Designing a minibinder for an Anaerostipes repeat protein

How can a helical binder hold on to a patch of loops where acidic and basic side chains mingle with exposed backbone and small nonpolar surfaces? Polar groups that give up water need new partners, and a charge that suits one neighbor may repel the next. This site, on a repeat protein from Anaerostipes, poses that problem.

The target sequence, possibly a single domain of the protein: MSFNPNGGDFTPKTQTVPGGKCAVEPKEPKRKSYIFEGWYYKDENGKEQKWDFETPVHADISLKAAWKKDAGEVNGTAQKENNKIKKKETGDYS

The starting minibinder, 89 residues long: NAHLLAFISLAKLVMAKGLSASTLMMPYKILRRIYLMFKERAKKTKDKNFLRTFARAKNSYGDFQNYVQDVVQADIKAKAAAKKKKNNQ

The predicted pose of the binder on its target:
Amino acid sequence: MSFNPNGGDFTPKTQTVPGGKCAVEPKEPKRKSYIFEGWYYKDENGKEQKWDFETPVHADISLKAAWKKDAGEVNGTAQKENNKIKKKETGDYS
Amino acid sequence: NAHLLAFISLAKLVMAKGLSASTLMMPYKILRRIYLMFKERAKKTKDKNFLRTFARAKNSYGDFQNYVQDVVQADIKAKAAAKKKKNNQ
């Protein structure tokens, strides 16, 4: 079982896991301004699935860290008011 | 925050016991469940004292995760080496 930190600050060591046993969840990597959302793999249909470390391992698996941008977007990006004369109503009615 | 401090102490105690890979798995599962409970609480709380102590607990849990992984991987490697020697006889 191998781990791709996908931008995280370190790569967890590869684990050898006997068939039918569980891997040990490694120390979580960090990525500035991101929230770690778990380790993911592609299933037989190519879909991304979150790995559950309580699941027995039966094949070689490559996991990839998933990251979500830390929420700081609220209104911080919305430039407003002053530049948006939108209240057209103020301009036109008597 | 006595519960977080107790968690940190318990993780260190388990590491000091020198348990075999097989015996270590149950304490590992229990501590993992407890840690996840504190992690969820840390997402919802504004208590600065709790969050500060949780940061310490997170670091200690990381050390515990590394310890468990090292014990388990060393056991797997030792068993694989022993099997290879038998095949060469």

All structures and outcomes here are computed predictions, and none comes from an experiment. The binder meets the site with its second and third helices. Each mutant is made from, and compared with, the best design so far, called the baseline. Residues belong to the binder unless marked as the target's.

Problem: Thr23 to Glu in helix 2 and Asn87 to Gln in helix 3 replace residues with no lasting target contact. What happens?

Solution: The mutant outperforms the starting design in silico and becomes the baseline. Neither new residue engages the target, so the contacts leave the gain unexplained.

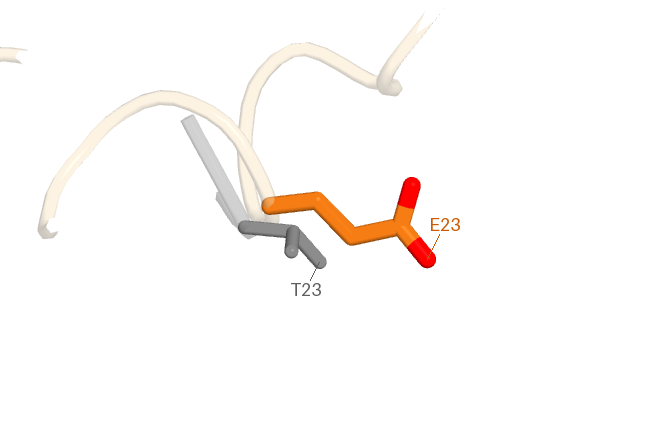
Thr23 to Glu, with the old side chain gray and the new one orange; target residues, blue in close-ups, are too distant to appear. Throughout, dashed lines are the polar contacts of just the one model drawn; the description keeps to bonds found in a majority of the models.

Problem: Ala11 to Leu in helix 1 comes with Asn66 to Glu and Ile76 to Val in helix 3. Ala11 has no target partner, Asn66 grazes target Lys27, and Ile76 rests on target Thr16 and Pro18. How does the mutant fare?

Solution: It roughly matches the baseline and is set aside. Leu11 stays uninvolved, Glu66 lies against target Lys27, and Val76 keeps both partners. A smaller branched residue seems tolerable at 76, though opposing effects could cancel.

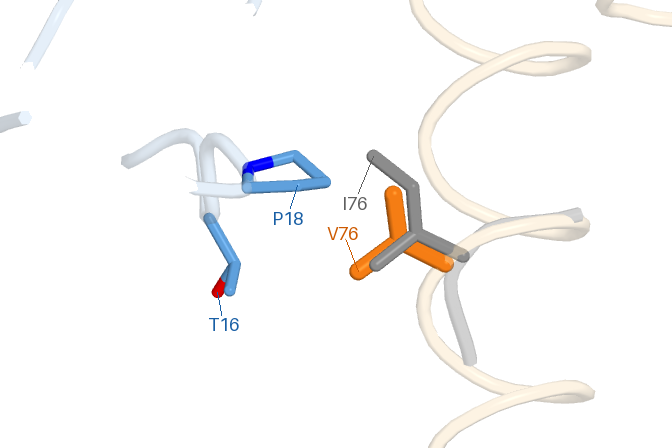
Ile76 to Val, beside target Thr16 and Pro18.

Problem: Gly62 in helix 3 just brushes target Lys27. What does Gly62 to Ala do?

Solution: It underperforms in silico, so glycine stays. Ala62 presses against target Lys27, while target Lys13 loses its backbone hydrogen bond with Gln69 and its salt bridge with Asp70. The added methyl may nudge the helix out of position.

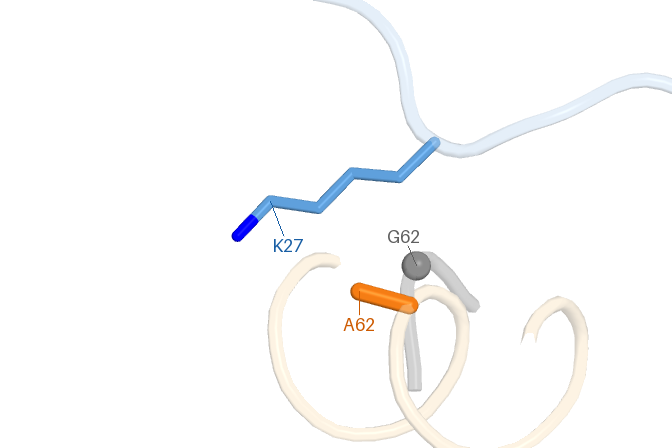
Gly62 to Ala, beside target Lys27.

Problem: In helix 2, Tyr28 covers target Val24 and hydrogen-bonds to the backbone of target Glu25, while Arg33 pairs with target Glu54. In helix 3, Gln73 lies on target Gln15 and hydrogen-bonds to the backbone of target Thr16. What follows from Tyr28 to Phe, Arg33 to Phe and Gln73 to Arg?

Solution: This mutant underperforms by a wide margin in silico and is dropped. It cannot be placed reliably on the target. Disturbing several polar contacts at once is a plausible cause, but no single edit can be blamed.

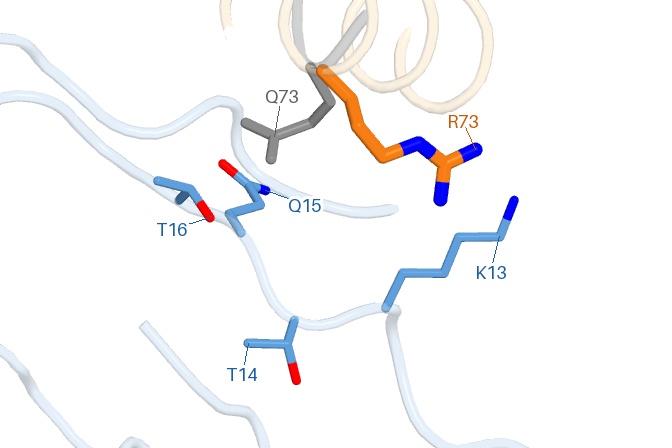
Gln73 to Arg, laid onto the baseline's pose near target Lys13, Thr14, Gln15 and Thr16.

Problem: What if Tyr28 to His is the only edit, changing the ring that meets target Val24 and the backbone of target Glu25?

Solution: The result is about even, and tyrosine remains. His28 still covers target Val24 but lacks the hydrogen bond, which suggests that this bond is dispensable.

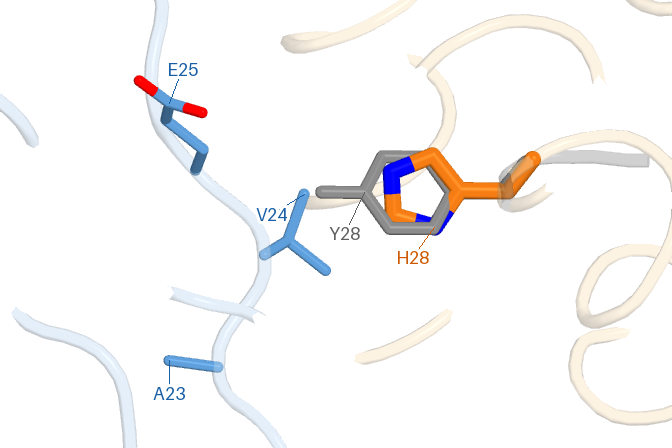
Tyr28 to His, with target Ala23, Val24 and Glu25.

Problem: Gln73 to Asn shortens the side chain touching target Gln15 and Thr16 while keeping its amide. Does one methylene matter?

Solution: In silico, the mutant underperforms severely and is discarded. Asn73 holds no lasting contact, so the amide probably needs glutamine's reach to meet the target backbone.

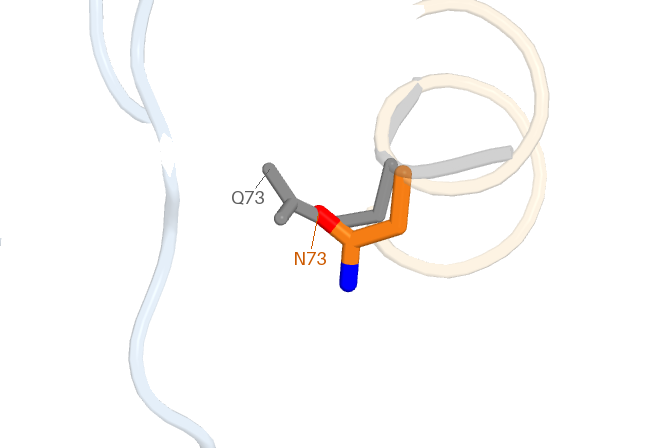
Gln73 to Asn, with the old binder laid onto the new pose and no target residue near enough to draw.

Problem: Gln69 in helix 3 hydrogen-bonds to the backbone of target Lys13 and rests on target Gln15 and Val24. How does Gln69 to Ile compare?

Solution: It outperforms the baseline in silico and is carried forward. Ile69 gives up the hydrogen bond, keeps target Gln15 and Val24, and adds target Pro26. A branched hydrocarbon likely suits this valine and proline surface better than an amide does.

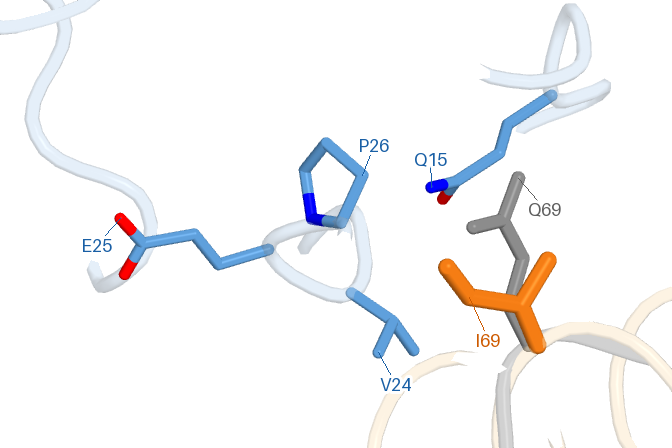
Gln69 to Ile, with the old binder laid onto the new pose near target Gln15, Val24, Glu25 and Pro26.

Problem: Lys84 to Ala removes a helix 3 charge that has no target partner. What is the effect?

Solution: Little changes, and the baseline stands. Ala84 is likewise outside the interface.

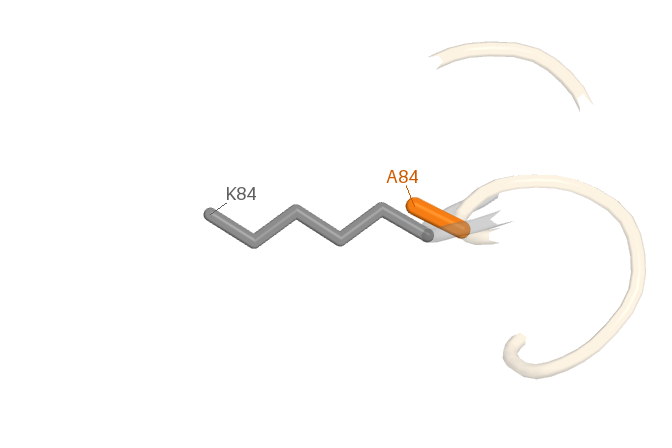
Lys84 to Ala, with no target residue within drawing range.

Problem: Arg32 to Glu and Ala42 to Val both fall in helix 2. Arg32 forms salt bridges with target Glu25 and Glu54, whereas Ala42 has no stable contact. Which way does the mutant go?

Solution: It underperforms in silico, and neither edit is kept. Val42 finds no partner, Glu32 sits near the like charge of target Glu54, and the binder shifts. Asn59, Asp63 and Asn66 gain polar contacts with target Lys27, but Tyr28, Lys39 and Gln65 lose theirs with target Glu25, Glu28 and Pro26, respectively. Charge reversal is the likelier cause, though it is not tested alone.

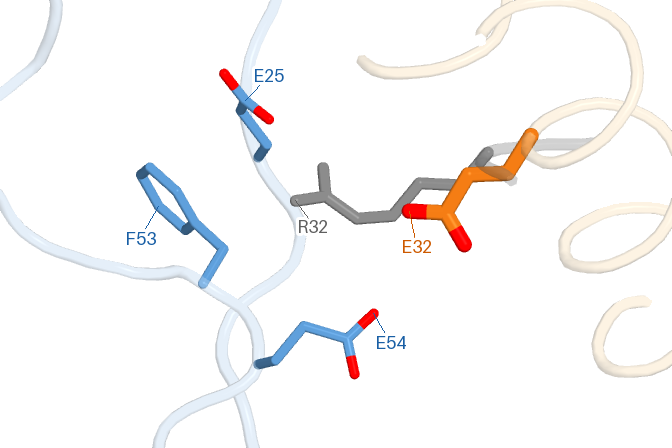
Arg32 to Glu, with target Glu25, Phe53 and Glu54.

Problem: Gln73 to Ser offers a small hydroxyl where glutamine meets target Gln15 and Thr16. How does it do?

Solution: Serine underperforms in silico, so Gln73 stays. Ser73 makes no sustained contact, and Ile69 loses touch with target Gln15. Insufficient reach again seems likely, although length alone cannot explain why asparagine fares worse.

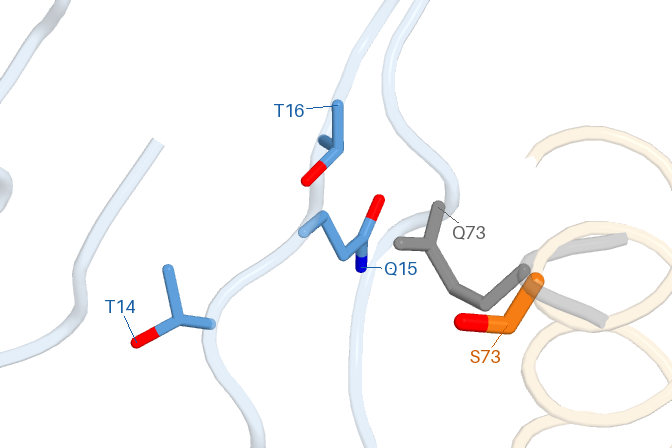
Gln73 to Ser, with target Thr14, Gln15 and Thr16.

Problem: Asn59 in helix 3 has no regular target partner. What comes of Asn59 to Lys?

Solution: The mutant is about level with the baseline and is not adopted. The longer, charged side chain finds no partner either.

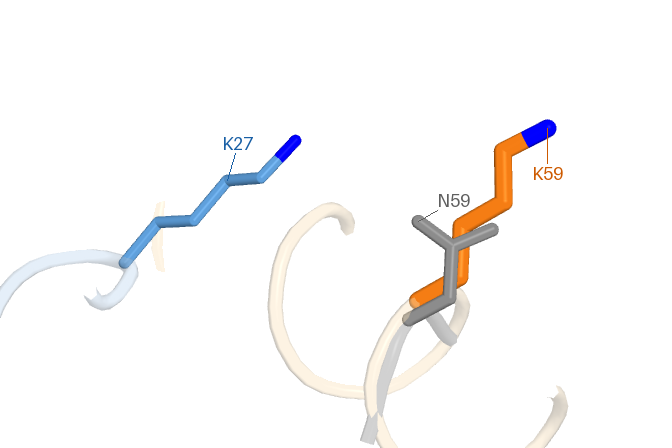
Asn59 to Lys, near target Lys27.

Problem: Ala42 to Lys in helix 2 and Lys48 to Tyr in helix 3 alter noncontacting residues, while Gln73 to Met alters the partner of target Gln15 and Thr16. What do you expect?

Solution: The combination underperforms in silico and is dropped. The binder shifts, with Lys42 and Tyr48 unengaged. Met73 reaches both target residues but lacks the backbone hydrogen bond. Position 73 may need reach and an amide together, though the other edits could contribute.

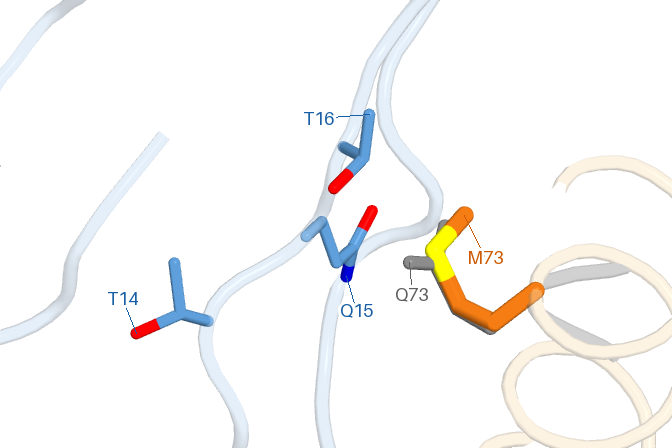
Gln73 to Met, with target Thr14, Gln15 and Thr16.

Problem: Asn59 to Ser shrinks a side chain with no firm target contact. Does that make a difference?

Solution: Hardly any, and the baseline is retained. Ser59 also stays free of the target.

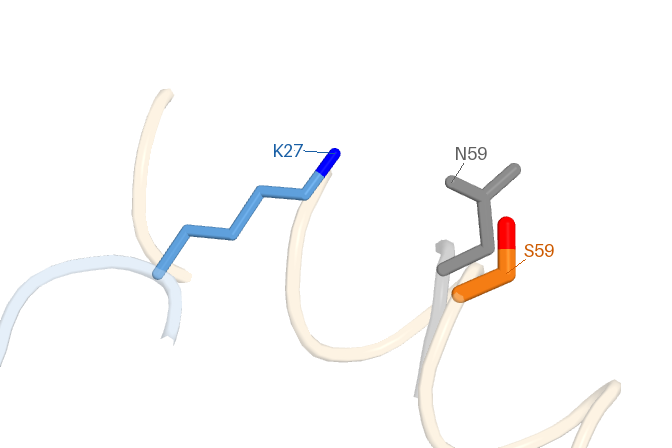
Asn59 to Ser, near target Lys27.

Problem: Ala42 to Arg and Lys44 to Met in helix 2 join Phe54 to Leu in helix 3. None of the old residues consistently touches the target. What results?

Solution: In silico this mutant underperforms, so its edits are left behind. The new residues make no lasting contacts, and the interface offers no explanation.

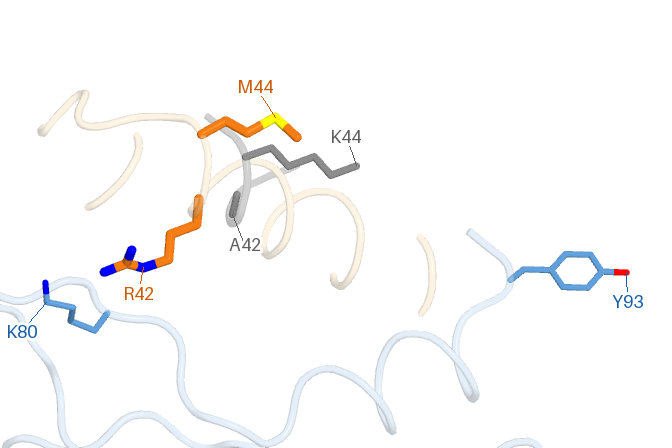
Ala42 to Arg and Lys44 to Met, with target Lys80 and Tyr93.

Problem: Phe38 to His in helix 2 accompanies Asn59 to Lys and Asn66 to Asp in helix 3. Of the old residues, only Asn66 skims the target, at its Lys27. How does this set compare?

Solution: It outperforms the baseline in silico, and all three edits carry forward. Asp66 forms a salt bridge with target Lys27, while His38 and Lys59 have no stable contact. The bridge is a plausible reason, since Lys59 alone changes little, but neither Asp66 nor His38 is isolated. The earlier Glu66 mutant shows no bridge and no gain, so geometry may matter as well as charge.

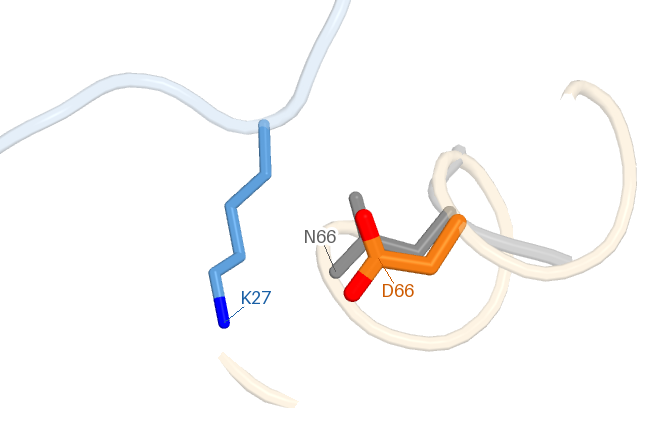
Asn66 to Asp, beside target Lys27.

Problem: Leu51 to Lys and Lys86 to Ala change helix 3 residues that lack target partners. What happens?

Solution: The outcome is a near tie, and neither edit is kept. Both positions remain outside the interface.

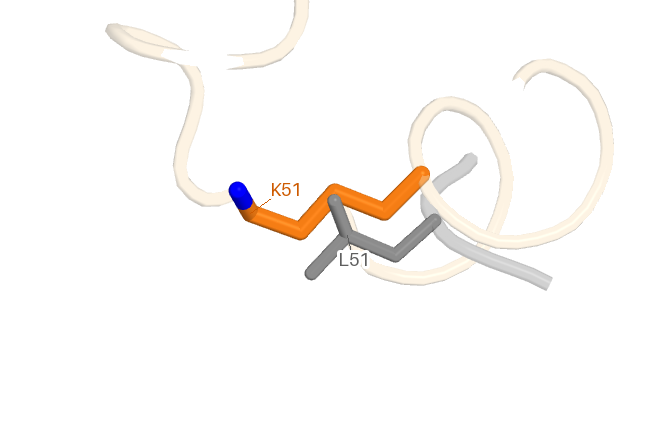
Leu51 to Lys, with no target residue close enough to show.

Problem: What about Glu40 to Gln in helix 2 together with Lys86 to Ala, where neither old residue engages the target?

Solution: This mutant performs on a par with the baseline, which stays. Neither replacement gains a contact.

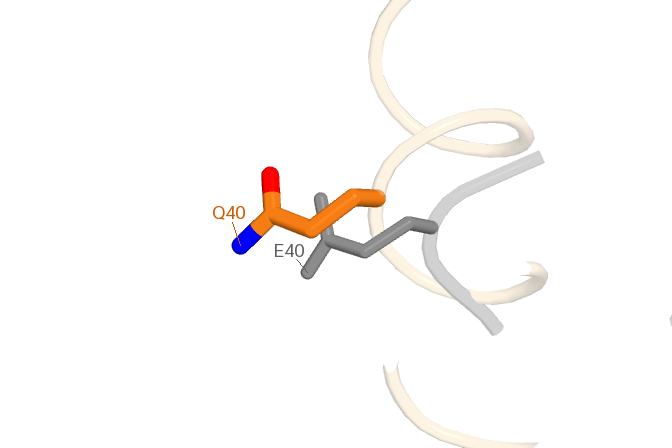
Glu40 to Gln, with no target residue near enough to appear.

The best design overall carries Thr23 to Glu, Phe38 to His, Asn59 to Lys, Asn66 to Asp, Gln69 to Ile and Asn87 to Gln. It far outperforms the start in silico, and its interface is predicted with confidence.

Its sequence: NAHLLAFISLAKLVMAKGLSASELMMPYKILRRIYLMHKERAKKTKDKNFLRTFARAKKSYGDFQDYVIDVVQADIKAKAAAKKKKQNQ

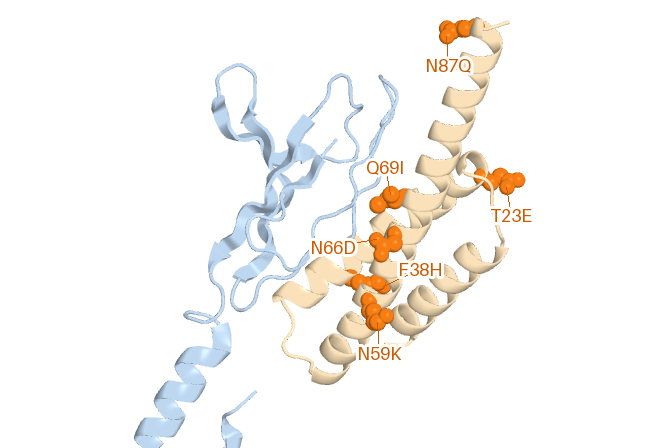
The whole final complex, with the target pale blue, the binder pale orange, and side chains that differ from the start as orange spheres.

Against this target, the predictions favor a nonpolar center bordered by backbone hydrogen bonds and complementary charges. Tyr28, Val68 and Ile69 gather on target Val24, with isoleucine preferred over glutamine at 69 and histidine tolerated at 28. Ile76 covers target Thr16 and Pro18, where valine may also serve. Gln65 bonds to the backbone of target Glu25 and Pro26, and Gln73 to that of target Thr16. Every mutant that replaces Gln73 loses ground.

The favored charge pattern sets Arg32, Arg33, Lys39 and Lys58 against the target's acidic Glu25, Glu28 and Glu54, with Asp66 facing target Lys27 and Asp70 facing target Lys13. The predictions argue against shortening Gln73, against adding even a methyl at Gly62 and, less certainly, against placing an acid at position 32.